The target is a Knr4/Smi1-like domain-containing protein, or possibly one domain of it: MNAVIDGLMLELEQQLEEKVAEDLRDLLDEYKQLEGAAPEQLQLFEAEFGIRLPQDFRSFYNKKNGSGYGFHVLYPGNEGDGEYTPFYLMSLDEMREVKSYFCERDERLDAYYSSEEIQQLDPEIKPYLFHKAWYPFATMAGGSLYLMLDFDPAEPGTSGQIIMYVHDPDFVYYIAPSFTELLRASNRNLRTEIEEVDY

The starting binder was a nanobody (VHH): EVQLVESGGGLVQPGGSLRLSCAASGRGLGIYDMGWFRQAPGKGRELVASISGFNGRTYYPDSVEGRFTISRDNAKRMVYLQMNSLRAEDTAVYYCAATRGLLRSGSADYWGQGTQVTVSS

A model of the two together, with the target as the first chain:
């Protein structure tokens, strides 16, 4: 039970109901009727990969197993950015599929970048380009950006922190200390800076 | 396509301050890293500040850390470089740059024409 996540999910649905364009209403209806992953499905996912999903992430996925393919519900970014790339949440099965070919082995940044370039890496992230401890859970159409759970952060970071992989030029960025904080920032952006969801 | 236009350069005494501006036009800039490079005569371009389009964090090399501050006003589509405690070695042409993801020394998707900063008594 996670009252913070429950409240954020209610807010998200209210915002989507208010702002989703008419031609996306079928996707919104499908989202509203999505089922969550059963506790057993979550446990099997954890056992398969030898990880423990953060409790807030589990709480969301217990109610909604992703957001539905292509229905973008996350708008990460800083207050006042004005333009946001939307993301849809992958189901556990989609996460499993992406993990089978993405971040399935370690690749260090120093194989591709100079030490001066690596100094731009956020201090919470260990200097990998791909890391087995990173679990993609959200993406956008075209698959060029992934939000990921990071289970092996650098010292100032927190296990389960949210990072983003950006294809071209292939680099990673710190996004939030938790799924809760990602969702909180996303809901703020949706509420205050997006008049209509239309993509 | 993205266009970048710098302004605010000029002559300043050592220890003085200057604020550079970069006006950006084009779509999709919210996902771009923005930054400032400088190039002194006979030297390569060096990054002096960047601000991430993805998380808003800033980076400075040791040579300017504590003296220079980059900031961004998305509503006005402006990027600024506040330069304090200027030294003669800061004399250079300063370029605004934008790229997706990582800014690289001498390599970015878009460059401005540059603005001259001269620090001289």

The site combined hydrophobic and aromatic strand residues of the target (M164, V166, F171, Y173, Y174), a helical stretch carrying E117, Q119 and Q120, and loops bearing N78 and the acidic D81, E83, D122 and E124. The nanobody met it mainly through CDR2 and CDR3. Numbering runs sequentially along each chain and follows no antibody scheme.

All structures and binding changes here were predicted by a computational model, and none was measured. Each variant was built on the best design so far, called the incumbent, and compared with it.

## Variant 1: G28S/S52N

In the binder, G28 of CDR1 only grazed target E83, while S52 of CDR2 rested against target Y173. Computed binding went down, and the starting design remained the incumbent. The variant had no reliable pose from which to read new contacts. Asparagine may have crowded Y173, or serine may have restricted a loop that needed glycine's flexibility.

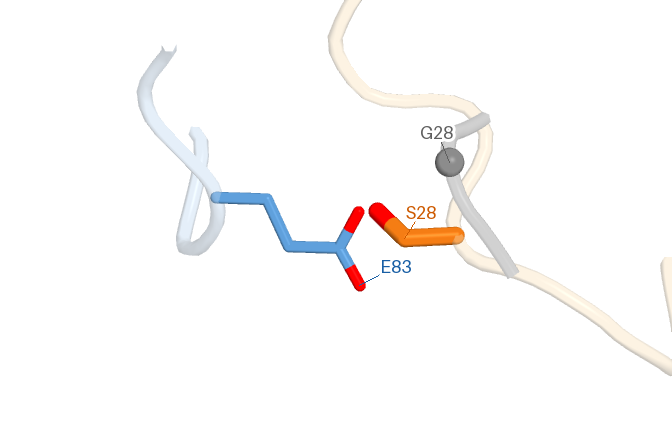
G28S near target E83, overlaid on the starting pose, with the old side chain in gray, the new one in orange and target residues in blue. Only one of the repeated predictions is pictured each time, with dashes for its possible hydrogen bonds; the text follows the consensus of the predictions, so the two can differ.

## Variant 2: G30R/L103Y

CDR1's G30 lay at the fringe of target E83, and CDR3's L103 hydrogen-bonded through its backbone to target Q120. The calculation showed no real preference, so the incumbent stayed. R30 formed a salt bridge with target D81, lay against E83 and hydrogen-bonded to its backbone. Y103 kept the Q120 bond, which needs no particular side chain. However, binder G101 and L102 lost their backbone bonds to target Y173, perhaps cancelling the gain.

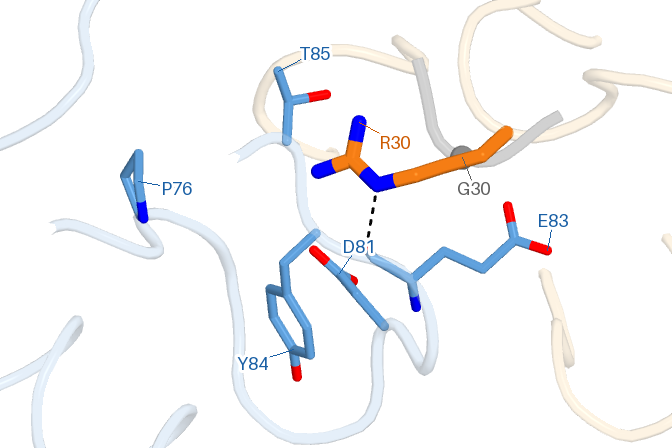
G30R with target P76, D81, E83, Y84 and T85.

## Variant 3: L29R/F54L

L29 in CDR1 brushed target E83, and F54 in CDR2 covered target M164, V166 and Y173. Computed binding was essentially level, and neither change was kept. R29 found no lasting partner. L54 held M164 and Y173 and traded V166 for I175, suggesting that this hydrophobic patch did not require a ring. Elsewhere, binder L102 reached target P169, but the G101 and L102 backbone bonds to Y173 went, as did binder N74's packing against D81.

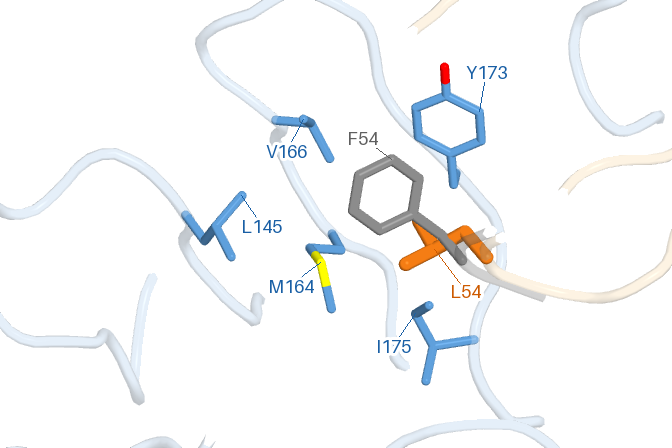
F54L with target L145, M164, V166, Y173 and I175.

## Variant 4: R57Y

R57 in CDR2 made salt bridges with target D122 and E124 and lay against Y174. This single change was strongly disfavored by the calculation and was dropped. No dependable pose emerged. Tyrosine can pack against an aromatic neighbor but offers no positive charge to the carboxylates, so losing the salt bridges was the likely cause.

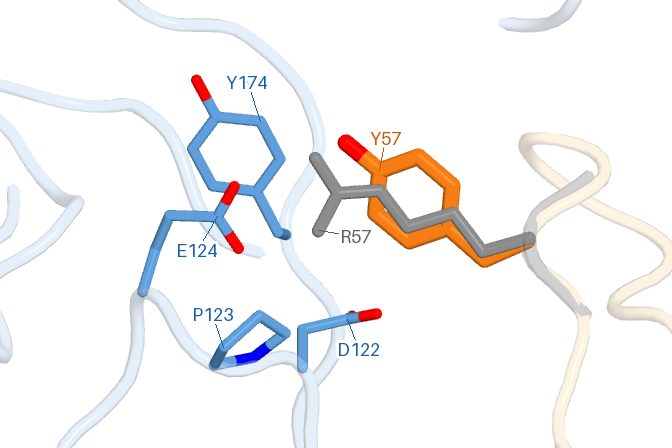
R57Y overlaid on the starting pose, with target D122, P123, E124 and Y174.

## Variant 5: R57L/L102P

Here the salt-bridging R57 was changed along with CDR3's L102, which sat among target Y113, E117, Q120 and F171 and made a backbone hydrogen bond to Y173. Computed binding fell sharply, leaving the incumbent in place. The model could not settle on a pose. Leucine again removed the charge at 57, while proline lacks an amide hydrogen and constrains the backbone, so either change could have been enough.

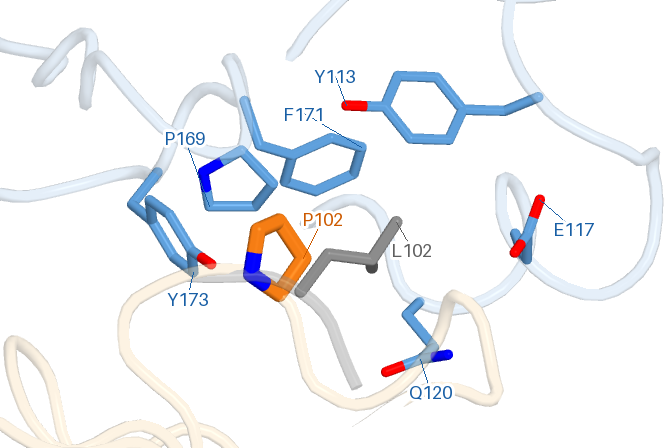
L102P overlaid on the starting pose, with target Y113, E117, Q120, P169, F171 and Y173.

## Variant 6: S50D/G101Q

S50 in CDR2 made only glancing contact with target Q120, and G101 in CDR3 bonded through its backbone to target Y173. The modelled interface deteriorated badly, and the pair was discarded. With no trustworthy pose, the reasons are guesses: glutamine may not have fitted where glycine approached so closely, and aspartate added negative charge facing an acidic target.

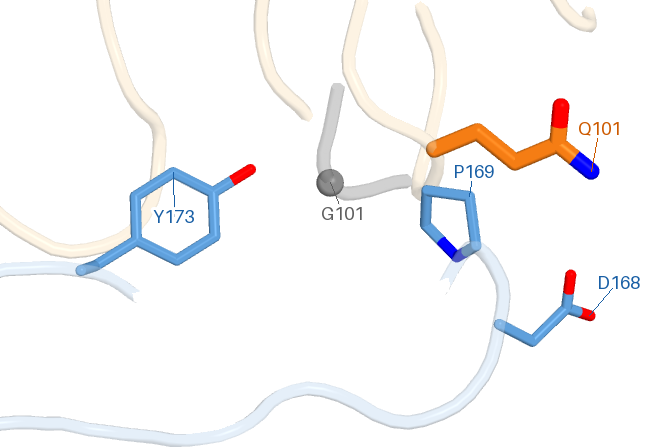
G101Q overlaid on the starting pose, with target D168, P169 and Y173.

## Variant 7: R100S

R100 in CDR3 just reached target D168 and P169. Computed binding hardly moved, and arginine was retained. Serine skimmed the same residues, although binder L102 lost its backbone bond to target Y173. In this pose the long side chain apparently contributed little.

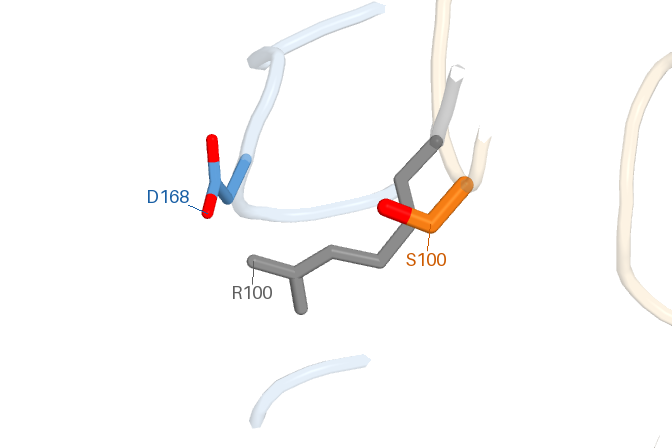
R100S with target D168.

## Variant 8: D33F

D33 in CDR1 was hydrogen-bonded to target Y173. The calculation favored the change, and this variant became the incumbent. F33 packed against Y173 instead, and binder G101 lost its backbone bond to that residue. Contact between the aromatic rings, perhaps with one less negative charge near the acidic surface, seems to have outweighed the lost bonds.

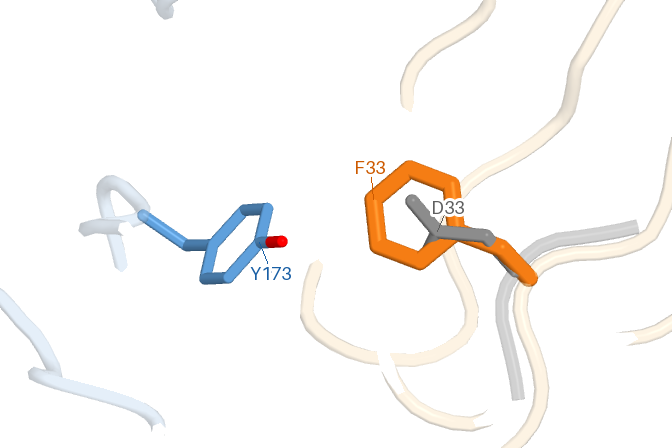
D33F with target Y173.

## Variant 9: G56A/L102I

G56 in CDR2 was marginally in contact with target N78. L102 now lay against target Y113, Q120 and F171, with its backbone bonded to Y173. The modelled interface improved, and both changes joined F33 in the incumbent. A56 set its methyl group against N78, while I102 kept leucine's contacts and added packing on Y173. Each plausibly tightened the fit without much added bulk, but their contributions were not separated.

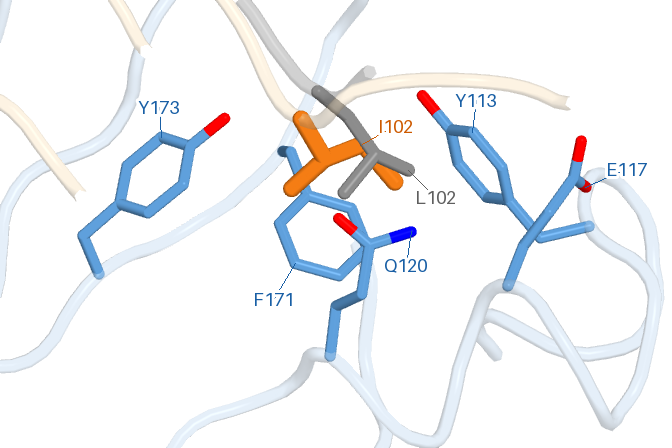
L102I with target Y113, E117, Q120, F171 and Y173.

## Variant 10: G53R/I102W

The backbone of CDR2's G53 hydrogen-bonded to target N78, and I102 filled the pocket formed by target Y113, Q120, F171 and Y173. Computed binding dropped steeply, so neither change was carried forward.

The pose shifted. R53 kept the N78 bond and added a salt bridge to D81 and a bond to the E83 backbone. W102 reached target L109, E117 and L121 but left Y173, and binder Y32 moved onto V166, F171 and Y173. Meanwhile, binder R57 lost its D122 salt bridge and Y174 packing, and F54 lost V166. The larger side chains probably gained their contacts by displacing more valuable ones.

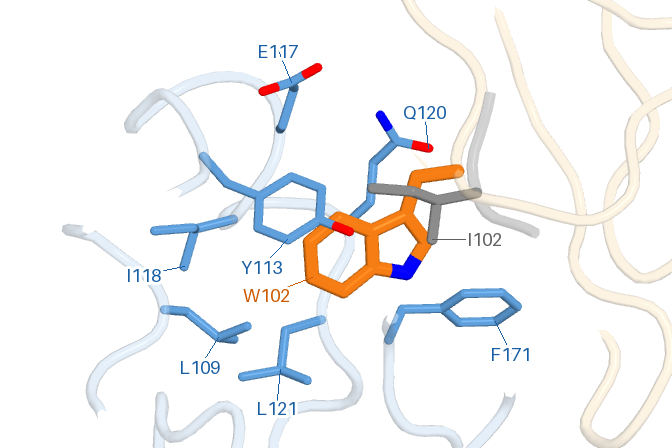
I102W with target L109, Y113, E117, I118, Q120, L121 and F171.

## Variant 11: S52R/I102E

S52 had no consistent target contact in this incumbent, whereas I102 occupied its largely aromatic pocket. The pair was heavily disfavored by the calculation and set aside. No convincing pose was found. Glutamate would put a charge into that pocket, close to target E117, and arginine may have been too large at 52, though neither was tested alone.

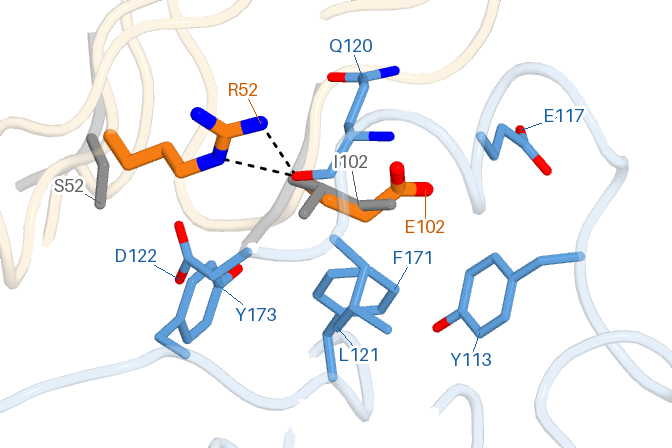
S52R/I102E with target Y113, E117, Q120, L121, D122, F171 and Y173.

## Variant 12: F33D/F54V

Binder F33, here returned to aspartate, packed against target Y173, and F54 spanned target M164, V166 and Y173. Computed binding rose substantially, making this the incumbent, with A56 and I102 retained.

D33 both hydrogen-bonded to Y173 and packed against it. V54 kept M164 and Y173 but released V166. Further away, binder R27 gained a salt bridge with target E83, and R100 gained hydrogen bonds to the side chain and backbone of S144. The smaller valine may have let the loops settle closer. Still, the changes came together, and leucine at 54 had brought no gain in a different background, so valine cannot take sole credit.

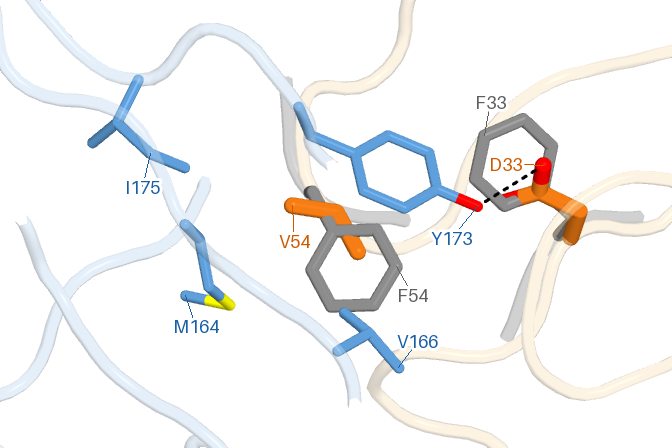
F33D/F54V with target M164, V166, Y173 and I175.

## Variant 13: D33W/A56D

Binder D33 bonded to and rested on target Y173, while A56 leaned on target N78. The modelled interface deteriorated markedly, and the incumbent stood. W33 kept both kinds of Y173 contact, D56 hydrogen-bonded to N78, and V54 reached target I175. But R27 lost its E83 salt bridge, and R100 lost its V166 packing and its bond to the S144 backbone. Tryptophan's bulk or the new charge at 56 may have disturbed those more distant contacts.

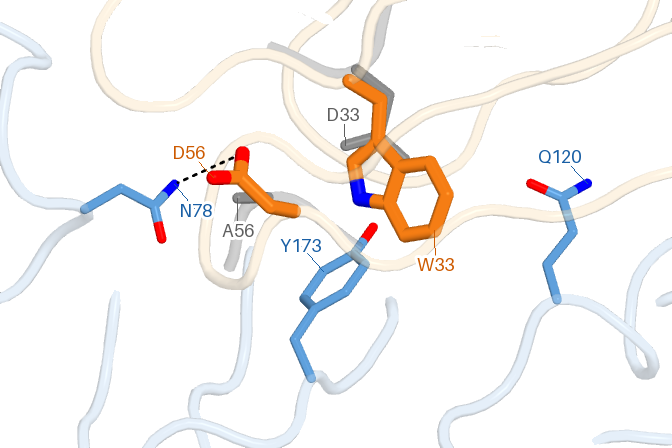
D33W/A56D with target N78, Q120 and Y173.

## Variant 14: M34F/V54F

M34 in CDR1 had no persistent target contact, and V54 sat on target M164 and Y173. Computed binding went down by a wide margin, and both changes were rejected. F54 regained V166, but R27's salt bridge to E83, R57's packing against D122 and R100's bond to the S144 backbone disappeared. That fitted the idea that a smaller residue at 54 allowed better seating. F34, also away from the target, could equally have distorted CDR1 from within.

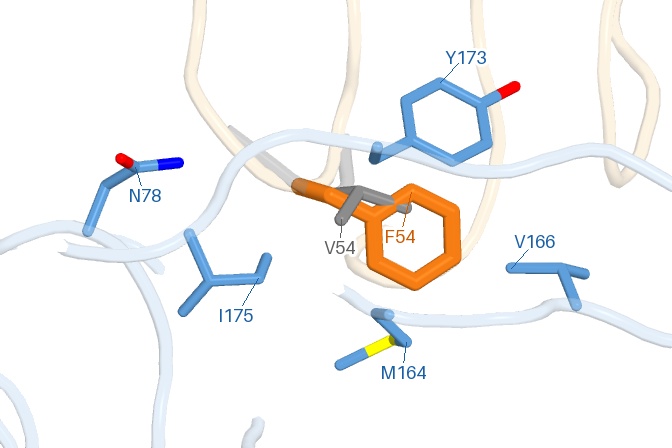
V54F with target N78, M164, V166, Y173 and I175.

## Variant 15: R27K/R100N

R27 in CDR1 formed a salt bridge with target E83. R100 now hydrogen-bonded to target S144 and to the backbones of S144, H167 and D168, and lay across V166 and P169. The calculation strongly disfavored the pair, so both arginines stayed. K27 scarcely reached E83 despite its charge, N100 kept only the D168 backbone bond, and G101 lost its bond to Y173. Neither replacement seemed to match arginine's reach and broad hydrogen-bonding head.

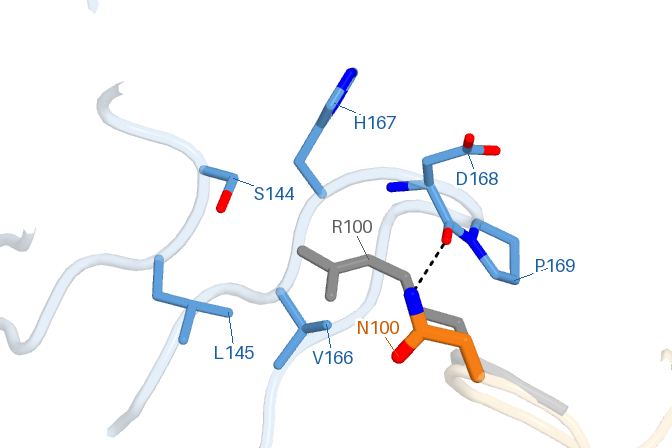
R100N with target S144, L145, V166, H167, D168 and P169.

## Variant 16: R100S

This repeated the change from variant 7, now with R100 engaging target S144 and the stretch from V166 to P169. Computed binding suffered a large drop, and the incumbent was unchanged. S100 merely brushed D168 and P169. Binder G101 and I102 also lost their backbone bonds to Y173, and D33 lost its packing there. An arginine that had been dispensable earlier now appeared to hold CDR3 in place.

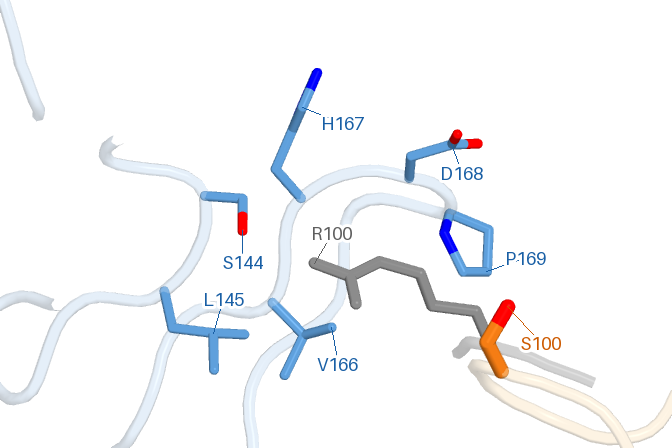
R100S with target S144, L145, V166, H167, D168 and P169.

## Variant 17: Y59N

Y59 in CDR2 hydrogen-bonded to target Q119 and lay along Q119 and Q120. The modelled interface deteriorated, and tyrosine was kept. N59 still touched Q120 but lost Q119. Although asparagine can form hydrogen bonds, it was probably too short to span both glutamines.

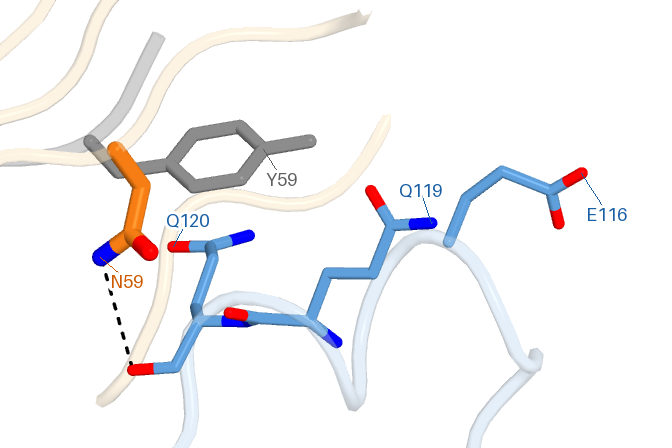
Y59N with target E116, Q119 and Q120.

## The resulting design

The best design overall was variant 12, which differed from the start by F54V/G56A/L102I. Its computed binding was far above the start's, and its interface was predicted with confidence.

Its sequence was: EVQLVESGGGLVQPGGSLRLSCAASGRGLGIYDMGWFRQAPGKGRELVASISGVNARTYYPDSVEGRFTISRDNAKRMVYLQMNSLRAEDTAVYYCAATRGILRSGSADYWGQGTQVTVSS

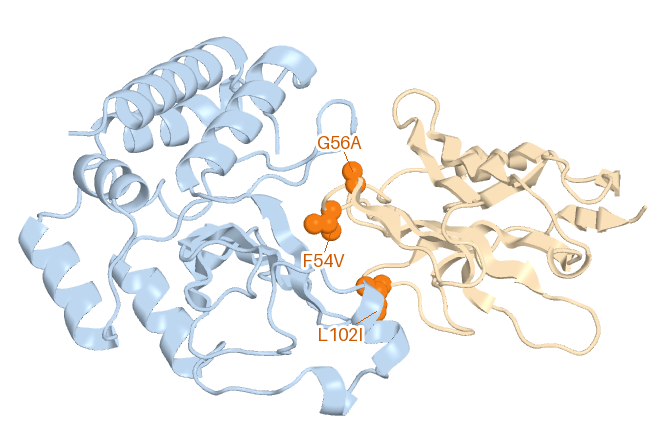
The whole final complex, with the target in pale blue, the binder in pale orange and side chains that differ from the start as orange spheres.

## What the predictions favored

Target Y173 was the center of the modelled interface, met by binder D33, S52 and V54 and by the backbones of G101 and I102. Around it, the predictions favored modest hydrophobic side chains: valine at 54 against M164, alanine at 56 against N78, and isoleucine at 102 against Y113 and F171. These arrived in paired changes, so the evidence supports the combination more than any one member. Position 33 depended on context, with phenylalanine favored at first and aspartate present in the best design.

The clearest single-position preferences were arginine at 57 for target D122 and E124, tyrosine at 59 for Q119 and Q120, and arginine at 100 once it could reach S144 and the H167 and D168 backbones. Binder R27 and R104 paired with target E83 and E117, and N55 bonded to D122 and Y174, but R27 was never changed alone and the other two were untested.

The predictions argued against removing the charge at 57 or shortening 59 or an engaged 100. With less certainty, they also disfavored proline, glutamate or tryptophan at 102 and larger side chains at 52 or 101. Extra arginines near the acidic D81 and E83 loop brought no net gain in the pairs tried, even when they formed salt bridges, so a new contact was worth pursuing only if the existing ones survived.